Q: A leucine on a helix of N-(5'-phosphoribosyl)anthranilate isomerase, from Bacteroidota, lies against the first helix of an 80-residue minibinder.

The target is: MKIKVCGITTVEQLQTLQELGVDYAGMIFYDKSKRFAGDKLEDERPLVNALDIARVGVFVNTEMDVVQKAIQDYSLTAVQLHGDETDAFCLDLMDKVQVIKVFRVAGQKDIDGLVAPFQEVCHYFLFDTDTAAYGGSGQQFDWRVLECAGINKPFFLSGGIGLEDVEKLKTFHHPYLYAVDVNSRFEIAPGIKDMNKVAHFIKQLNA

The starting binder is: RRRELTPEELAEVERQVDALFAAQWPELLEEFNVAFPKLMRREGIDPDGEEGQRQYAAASHGLAQRHQIFLRNELRRQAQ

In silico complex, binder last:
Amino acid sequence: MKIKVCGITTVEQLQTLQELGVDYAGMIFYDKSKRFAGDKLEDERPLVNALDIARVGVFVNTEMDVVQKAIQDYSLTAVQLHGDETDAFCLDLMDKVQVIKVFRVAGQKDIDGLVAPFQEVCHYFLFDTDTAAYGGSGQQFDWRVLECAGINKPFFLSGGIGLEDVEKLKTFHHPYLYAVDVNSRFEIAPGIKDMNKVAHFIKQLNA
Amino acid sequence: RRRELTPEELAEVERQVDALFAAQWPELLEEFNVAFPKLMRREGIDPDGEEGQRQYAAASHGLAQRHQIFLRNELRRQAQ
Repeated sequence: MKIKVCGITTVEQLQTLQELGVDYAGMIFYDKSKRFAGDKLEDERPLVNALDIARVGVFVNTEMDVVQKAIQDYSLTAVQLHGDETDAFCLDLMDKVQVIKVFRVAGQKDIDGLVAPFQEVCHYFLFDTDTAAYGGSGQQFDWRVLECAGINKPFFLSGGIGLEDVEKLKTFHHPYLYAVDVNSRFEIAPGIKDMNKVAHFIKQLNA
Repeated sequence: RRRELTPEELAEVERQVDALFAAQWPELLEEFNVAFPKLMRREGIDPDGEEGQRQYAAASHGLAQRHQIFLRNELRRQAQ
């Protein structure tokens, strides 16, 4: 299982994730995010691009020319389309970069219907299981819902994942589970990762 | 849909990588040379000291290699 750490805002954090052996670093290019990378990394683009760690650009309903510029500016391995991007939008990127299409699955009854238009226009799904959109119900998303769906494309599992989920992750045996994606539960503050906590997660997940 | 490239096509990709890199590298390196000392100072490292120069050599070399890999992957995709 691969590990992605999202919400990275500094070169120093990218360097540390590379040293820890993290597979993907997520950089958010949505300017309303508390973890917006664009302002903080613009003048340091060559320093970012000197690193080996695979970089994922995260976008929300962003214009195609802006997405394509970011791919070039940051030598992105993948783009993560976290908004309402269409299948046509995804298709236009397929020959330029790896495409990750995000689906918010909390409260969804028909996962198969949700993903069907995107089966041939992306390389990965990402299932955002964050339940905060349930109006604050506090219930954790039941990952067995993903087991019941006919998912046959590699996917990232995301949404409120913390250290307390390690045993649950180790017992979740989906044949298409490609990676786990973590963010806010591994922060000291928005955009500032707790690297000791990240290192601990990697160690426990690999144990 | 994606086909394997012939040896002749692979050689052309490599020539294109070399040409694009030579054209792009001076500006890319100049931008790196502006940004790198700022990073070192922010980390409390003298950019002109032994550690700063060691990190400069490693990072500038990494930048060149990563940029060439990126260009190669792009050009291979276009050729397929």

How do they meet?

A: That leucine is the target's Leu47. The binder's first helix covers it and neighboring Pro46, while the second runs past the target's Ala50 and Ile71 toward Lys96. All structures and binding effects here are computed, and none has been checked by experiment.

Q: The opening round is R66Q, in the second helix. The binder's Arg66 lies against the target's Leu51 and forms a salt bridge with Asp52. What happens?

A: The mutation is predicted to destabilize the complex greatly. The variant has no reliable placement, so losing the salt bridge is only a possible cause, in this background. The start remains the incumbent, the best design so far and the basis for the next mutation.

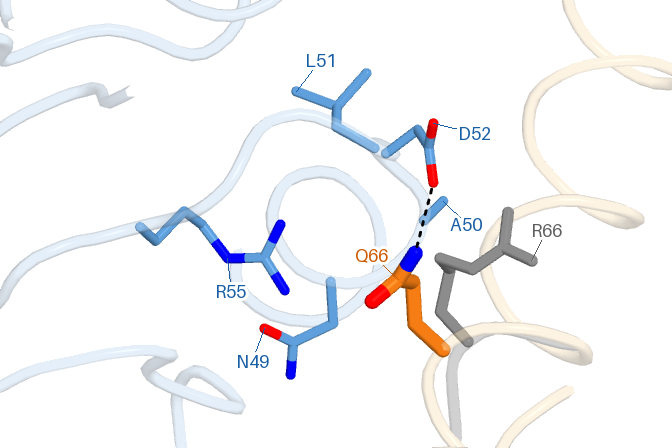
R66Q near target Leu51 and Asp52, with the old side chain gray, the new one orange and target residues blue. Throughout, dashed lines are the polar contacts of just the one model drawn; the discussion ignores those that don't recur across predictions.

Q: What about F36D, in the first helix, where the binder's Phe36 rests on the target's Leu47?

A: A far weaker binder is expected, with no dependable pose. Aspartate probably makes a poor partner for leucine because burying a charge is costly.

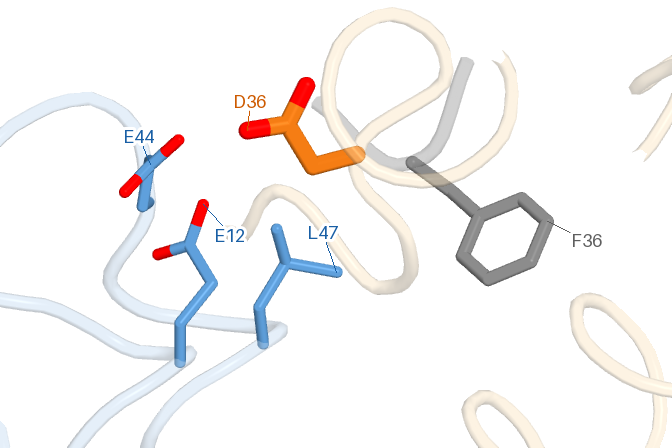
F36D overlaid on the incumbent's pose, near target Glu12, Glu44 and Leu47.

Q: Further along, the binder's Arg42 makes salt bridges with the target's Glu12 and Glu44. How does R42Y fare?

A: It is predicted to destabilize the complex severely. Its contacts are uncertain, but neutral tyrosine presumably cannot replace a positive charge between these acids.

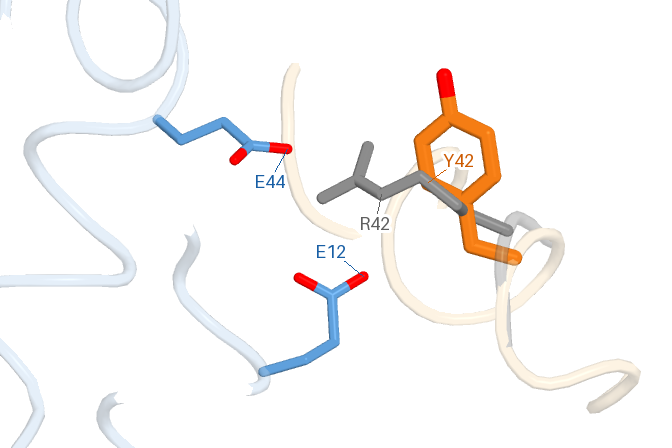
R42Y overlaid on the incumbent's pose, beside target Glu12 and Glu44.

Q: And F70D? The binder's Phe70, in the second helix, sits against the target's Ile71, Gln72 and Ser75.

A: This variant is expected to bind much more weakly. No convincing arrangement emerges, plausibly because a small, charged side chain cannot cover the surface the ring does.

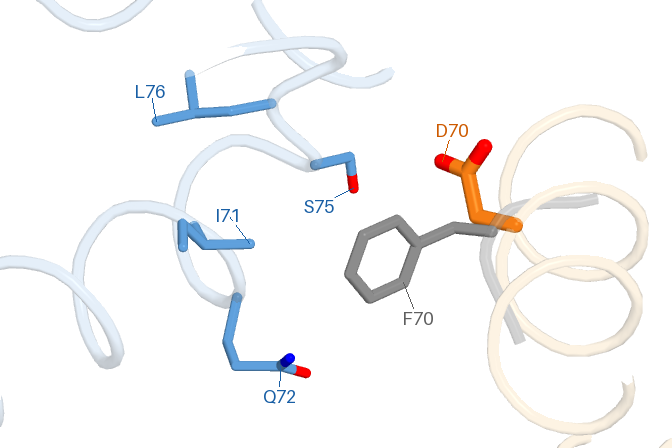
F70D overlaid on the incumbent's pose, near target Ile71, Gln72 and Ser75.

Q: On the same helix, the binder's Ala59 just grazes the target's Ala50. What does A59L do?

A: It is predicted to stabilize the complex greatly, and the variant becomes the incumbent. Leu59 settles against Ala50, suggesting that the larger hydrophobic group fills spare room. Elsewhere, the binder's Arg2 gains a salt bridge to target Asp95, while its Leu28 leaves target Pro46.

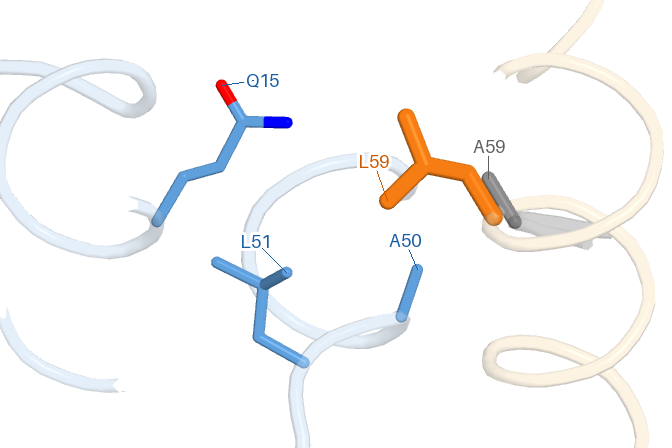
A59L beside target Gln15, Ala50 and Leu51.

Q: In this incumbent, Leu39 of the first helix touches the target's Val11, Glu12 and Leu47. What follows from L39M?

A: The expected result is a weaker binder. Methionine touches the same residues, so the contacts do not explain the difference.

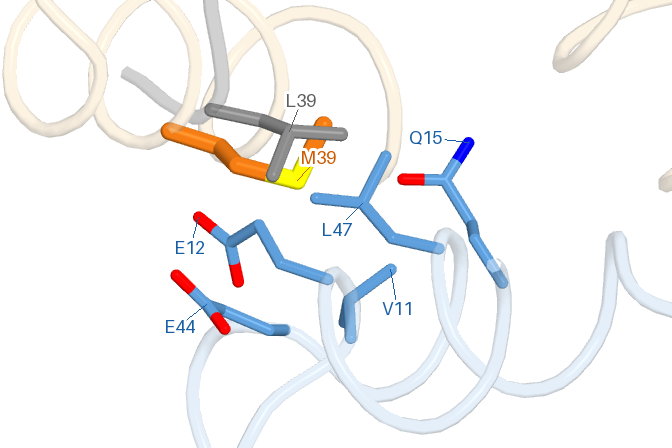
L39M among target Val11, Glu12 and Leu47.

Q: And L39P, replacing that same leucine?

A: Here the predicted destabilization is large. Proline touches the target's Glu44 and Leu47 but gives up Val11 and Glu12. The binder's Gln55 gains a hydrogen bond to target Gln15, and its Phe70 loses target Gln72. Leucine's shape seems to suit this spot, and proline may also distort the helix.

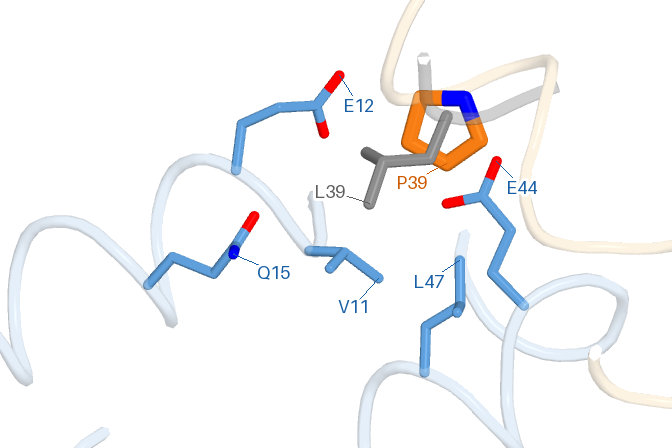
L39P near target Val11, Glu12, Glu44 and Leu47.

Q: F36R returns to the binder's phenylalanine on target Leu47. How does it compare?

A: It is expected to be a much weaker binder and cannot be placed reliably. With either charge faring badly, the position appears to need a nonpolar side chain.

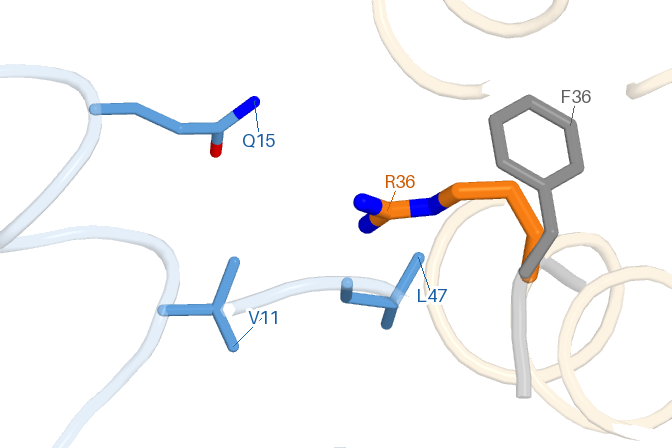
F36R overlaid on the incumbent's pose, near target Val11, Gln15 and Leu47.

Q: Next door, the binder's Ala35 also touches target Leu47. What about A35R?

A: Strong destabilization is predicted, with no trustworthy pose. Arginine may be too bulky for the space alanine occupies.

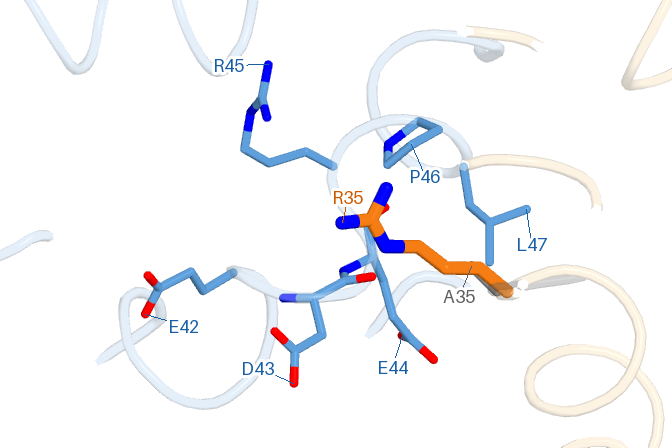
A35R overlaid on the incumbent's pose, near target Glu44, Pro46 and Leu47.

Q: What if A35K replaces that alanine against Leu47?

A: A far weaker binder is again expected, and its placement is unresolved. Both results suggest that long, charged side chains fit poorly, though they do not separate size from charge.

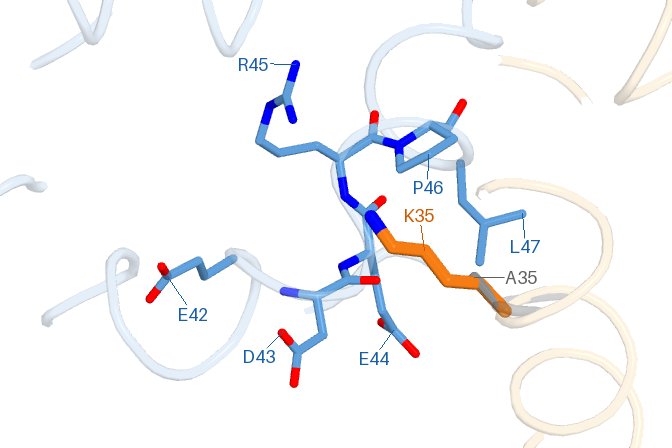
A35K overlaid on the incumbent's pose, near target Glu44, Pro46 and Leu47.

Q: Glu43, in the binder's first helix, lies against the target's Glu12, which is also negative. What does E43Q do?

A: This mutation is predicted to stabilize the complex, and it joins A59L in the incumbent. Gln43 still touches Glu12 and adds a hydrogen bond to target Gln15, although the binder's Arg2 loses its salt bridge to target Asp95. The amide likely removes repulsion while preserving shape.

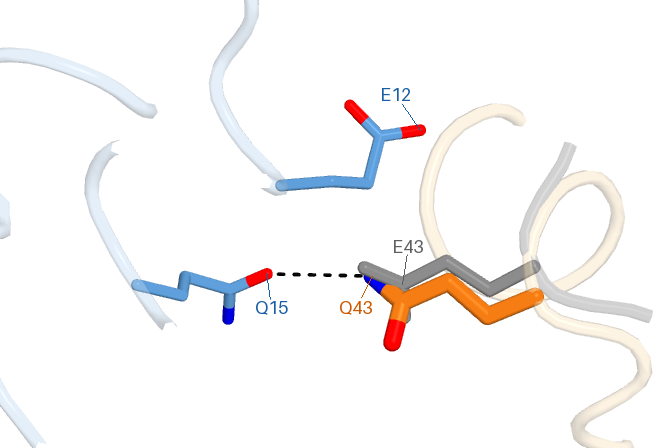
E43Q beside target Glu12 and Gln15.

Q: The next round applies R66Q to this incumbent, whose Arg66 still touches target Leu51 and pairs with Asp52. What is the outcome?

A: This time a stronger binder is expected, and the mutation is kept. Gln66 lies against both residues without the salt bridge. The binder's Glu74 gains a hydrogen bond to target Gln72, and its Arg77 reaches target Val97 while losing a hydrogen bond to the Asp95 backbone. Perhaps Leu59 and Gln43 secure the interface enough to make the bridge dispensable. A mutation's effect can reverse with its background.

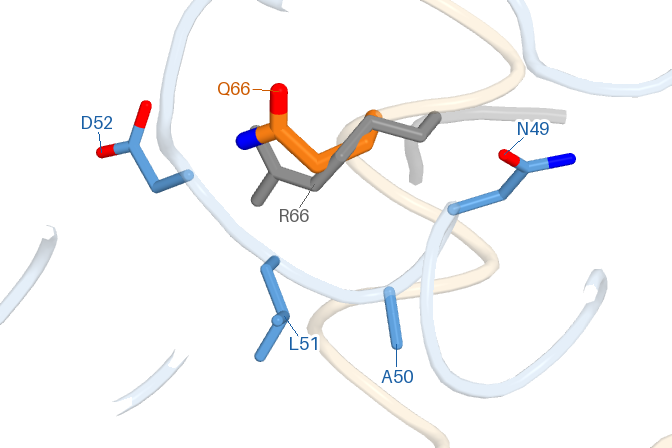
R66Q near target Asn49, Ala50, Leu51 and Asp52.

Q: The binder's Arg2, in a loop, now hydrogen-bonds to the backbone of target Met94. What about R2K?

A: Predicted stability is essentially unchanged, so the incumbent stays. Lysine only brushes the target's His123, and the binder's Arg77 slips off target Val97. The hydrogen bond apparently contributes little.

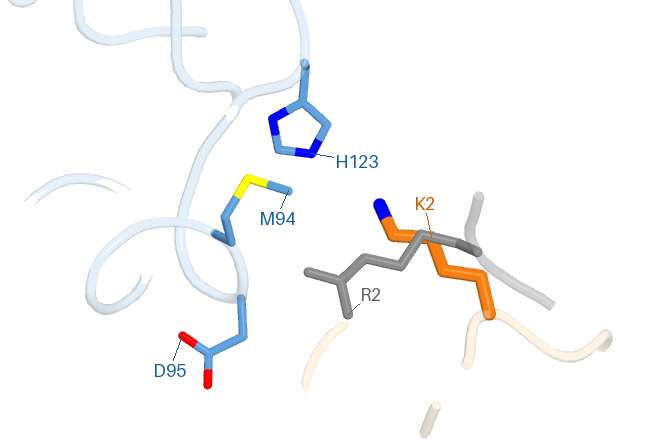
R2K near target Met94, Asp95 and His123.

Q: And R2L, at that same contact with Met94?

A: It is expected to bind about as well as the incumbent, which keeps arginine. Leucine finds no lasting contact, suggesting that this position is peripheral.

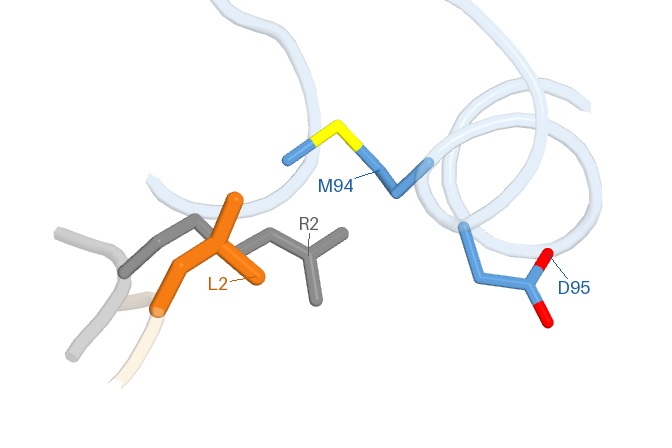
R2L near target Met94 and Asp95.

Q: What happens with Q66W, where the binder's glutamine rests on target Leu51 and Asp52?

A: The complex is predicted to be destabilized. Tryptophan instead meets the target's Asn49 and Ser75, hydrogen-bonding to the serine, and the binder's Gln55 bonds to target Gln15. However, the binder's Phe70 loses target Ile71 and Ser75, and its Arg77 loses target Lys96. The large ring may displace useful neighbors.

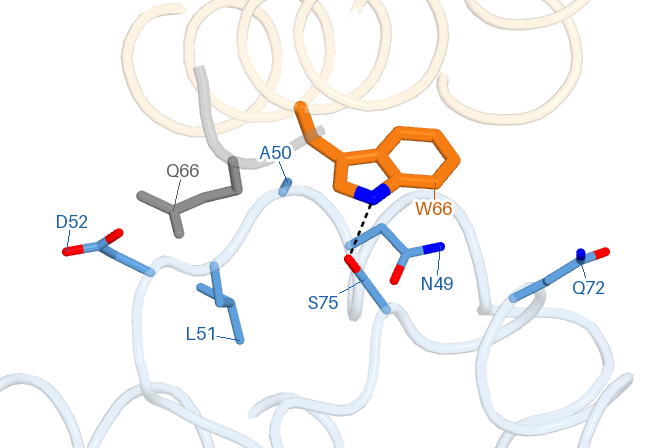
Q66W among target Asn49, Leu51, Asp52 and Ser75.

Q: In the first helix, the binder's Glu31 forms a salt bridge with target Arg45. How does E31D fare?

A: Neither a stronger nor a weaker binder is expected, and Glu31 stays. The shorter aspartate loses the bridge and only skims target Pro46, so that charge pair seems optional.

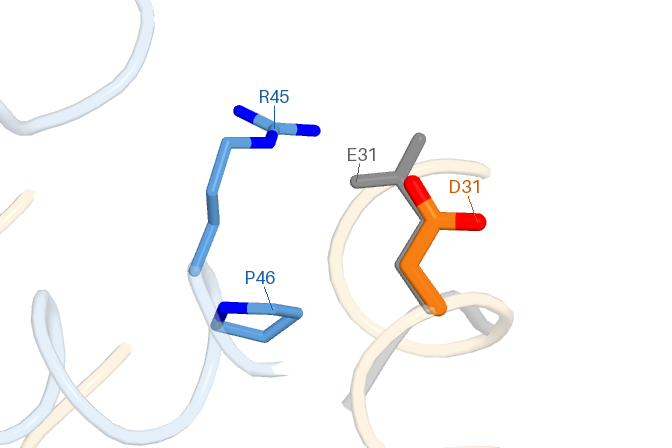
E31D beside target Arg45 and Pro46.

Q: Arg77, in the binder's second helix, lies along the target's Asp95, Lys96 and Val97. What does R77D do?

A: It is predicted to destabilize the complex. Aspartate scarcely reaches Asp95 and Lys96. It is probably too short to cover this loop, and Asp95 may repel it.

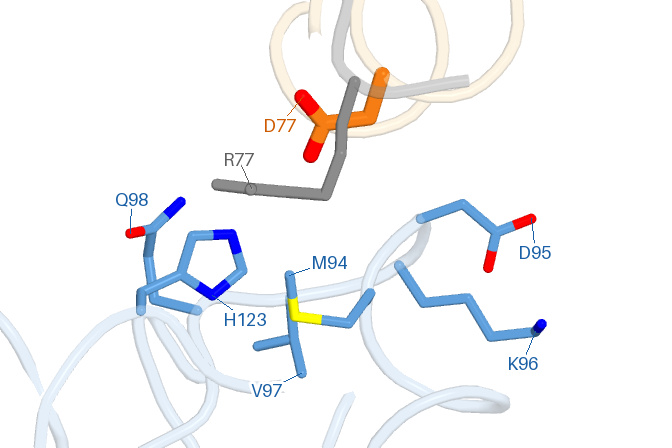
R77D near target Asp95, Lys96 and Val97.

Q: And E31P, replacing the binder's glutamate that pairs with target Arg45?

A: That variant is expected to be a weaker binder. Proline rests on target Pro46, the binder's Gln66 trades packing for a hydrogen bond at target Asp52, and its Phe70 loses target Ile71 and Ser75. Since aspartate gives up the salt bridge harmlessly, strain in the helix is the likelier cause.

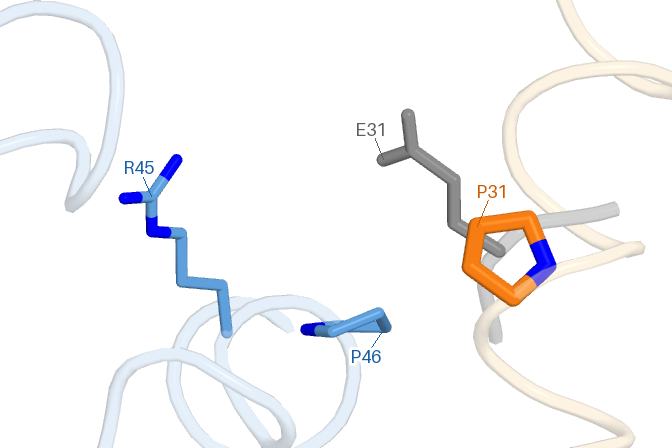
E31P beside target Arg45 and Pro46.

Q: Which design comes out best overall?

A: The one carrying A59L, E43Q and R66Q, which has a confidently modeled interface and is expected to be a far stronger binder than the start.

Its sequence is: RRRELTPEELAEVERQVDALFAAQWPELLEEFNVAFPKLMRRQGIDPDGEEGQRQYAALSHGLAQQHQIFLRNELRRQAQ

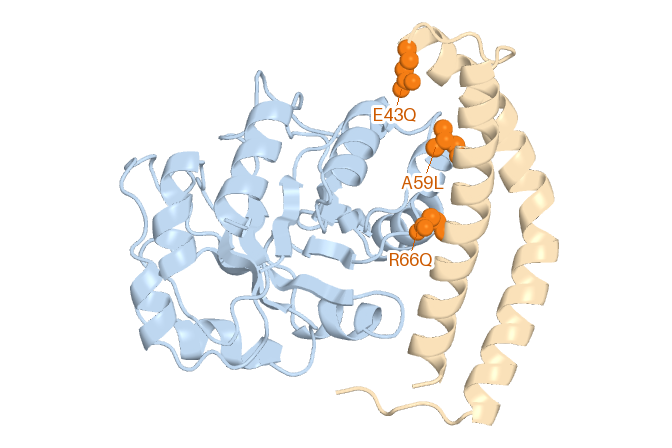
The whole final complex, with the target pale blue, the binder pale orange and the side chains changed by E43Q, A59L and R66Q as orange spheres.

Q: What does this target want from a binder?

A: The predictions favor nonpolar cover over the target's Pro46, Leu47 and Ala50. On the binder, that means a small Ala35, an aromatic Phe36 and leucines at 39 and 59, alongside Phe32 and Leu63, which are never varied. Near the target's Glu12 and Glu44, they favor a positive Arg42 and a neutral Gln43 on the binder. Along its second helix, they favor the ring of Phe70, the reach of Arg77 and, once Leu59 and Gln43 are present, glutamine at 66.

Binder position 2 appears tolerant, and 31 accepts a shorter acid. The predictions argue against charges at 35 or 36, aspartate at 70 or 77, tyrosine at 42, methionine at 39, tryptophan at 66, and proline at 31 or 39 in the first helix.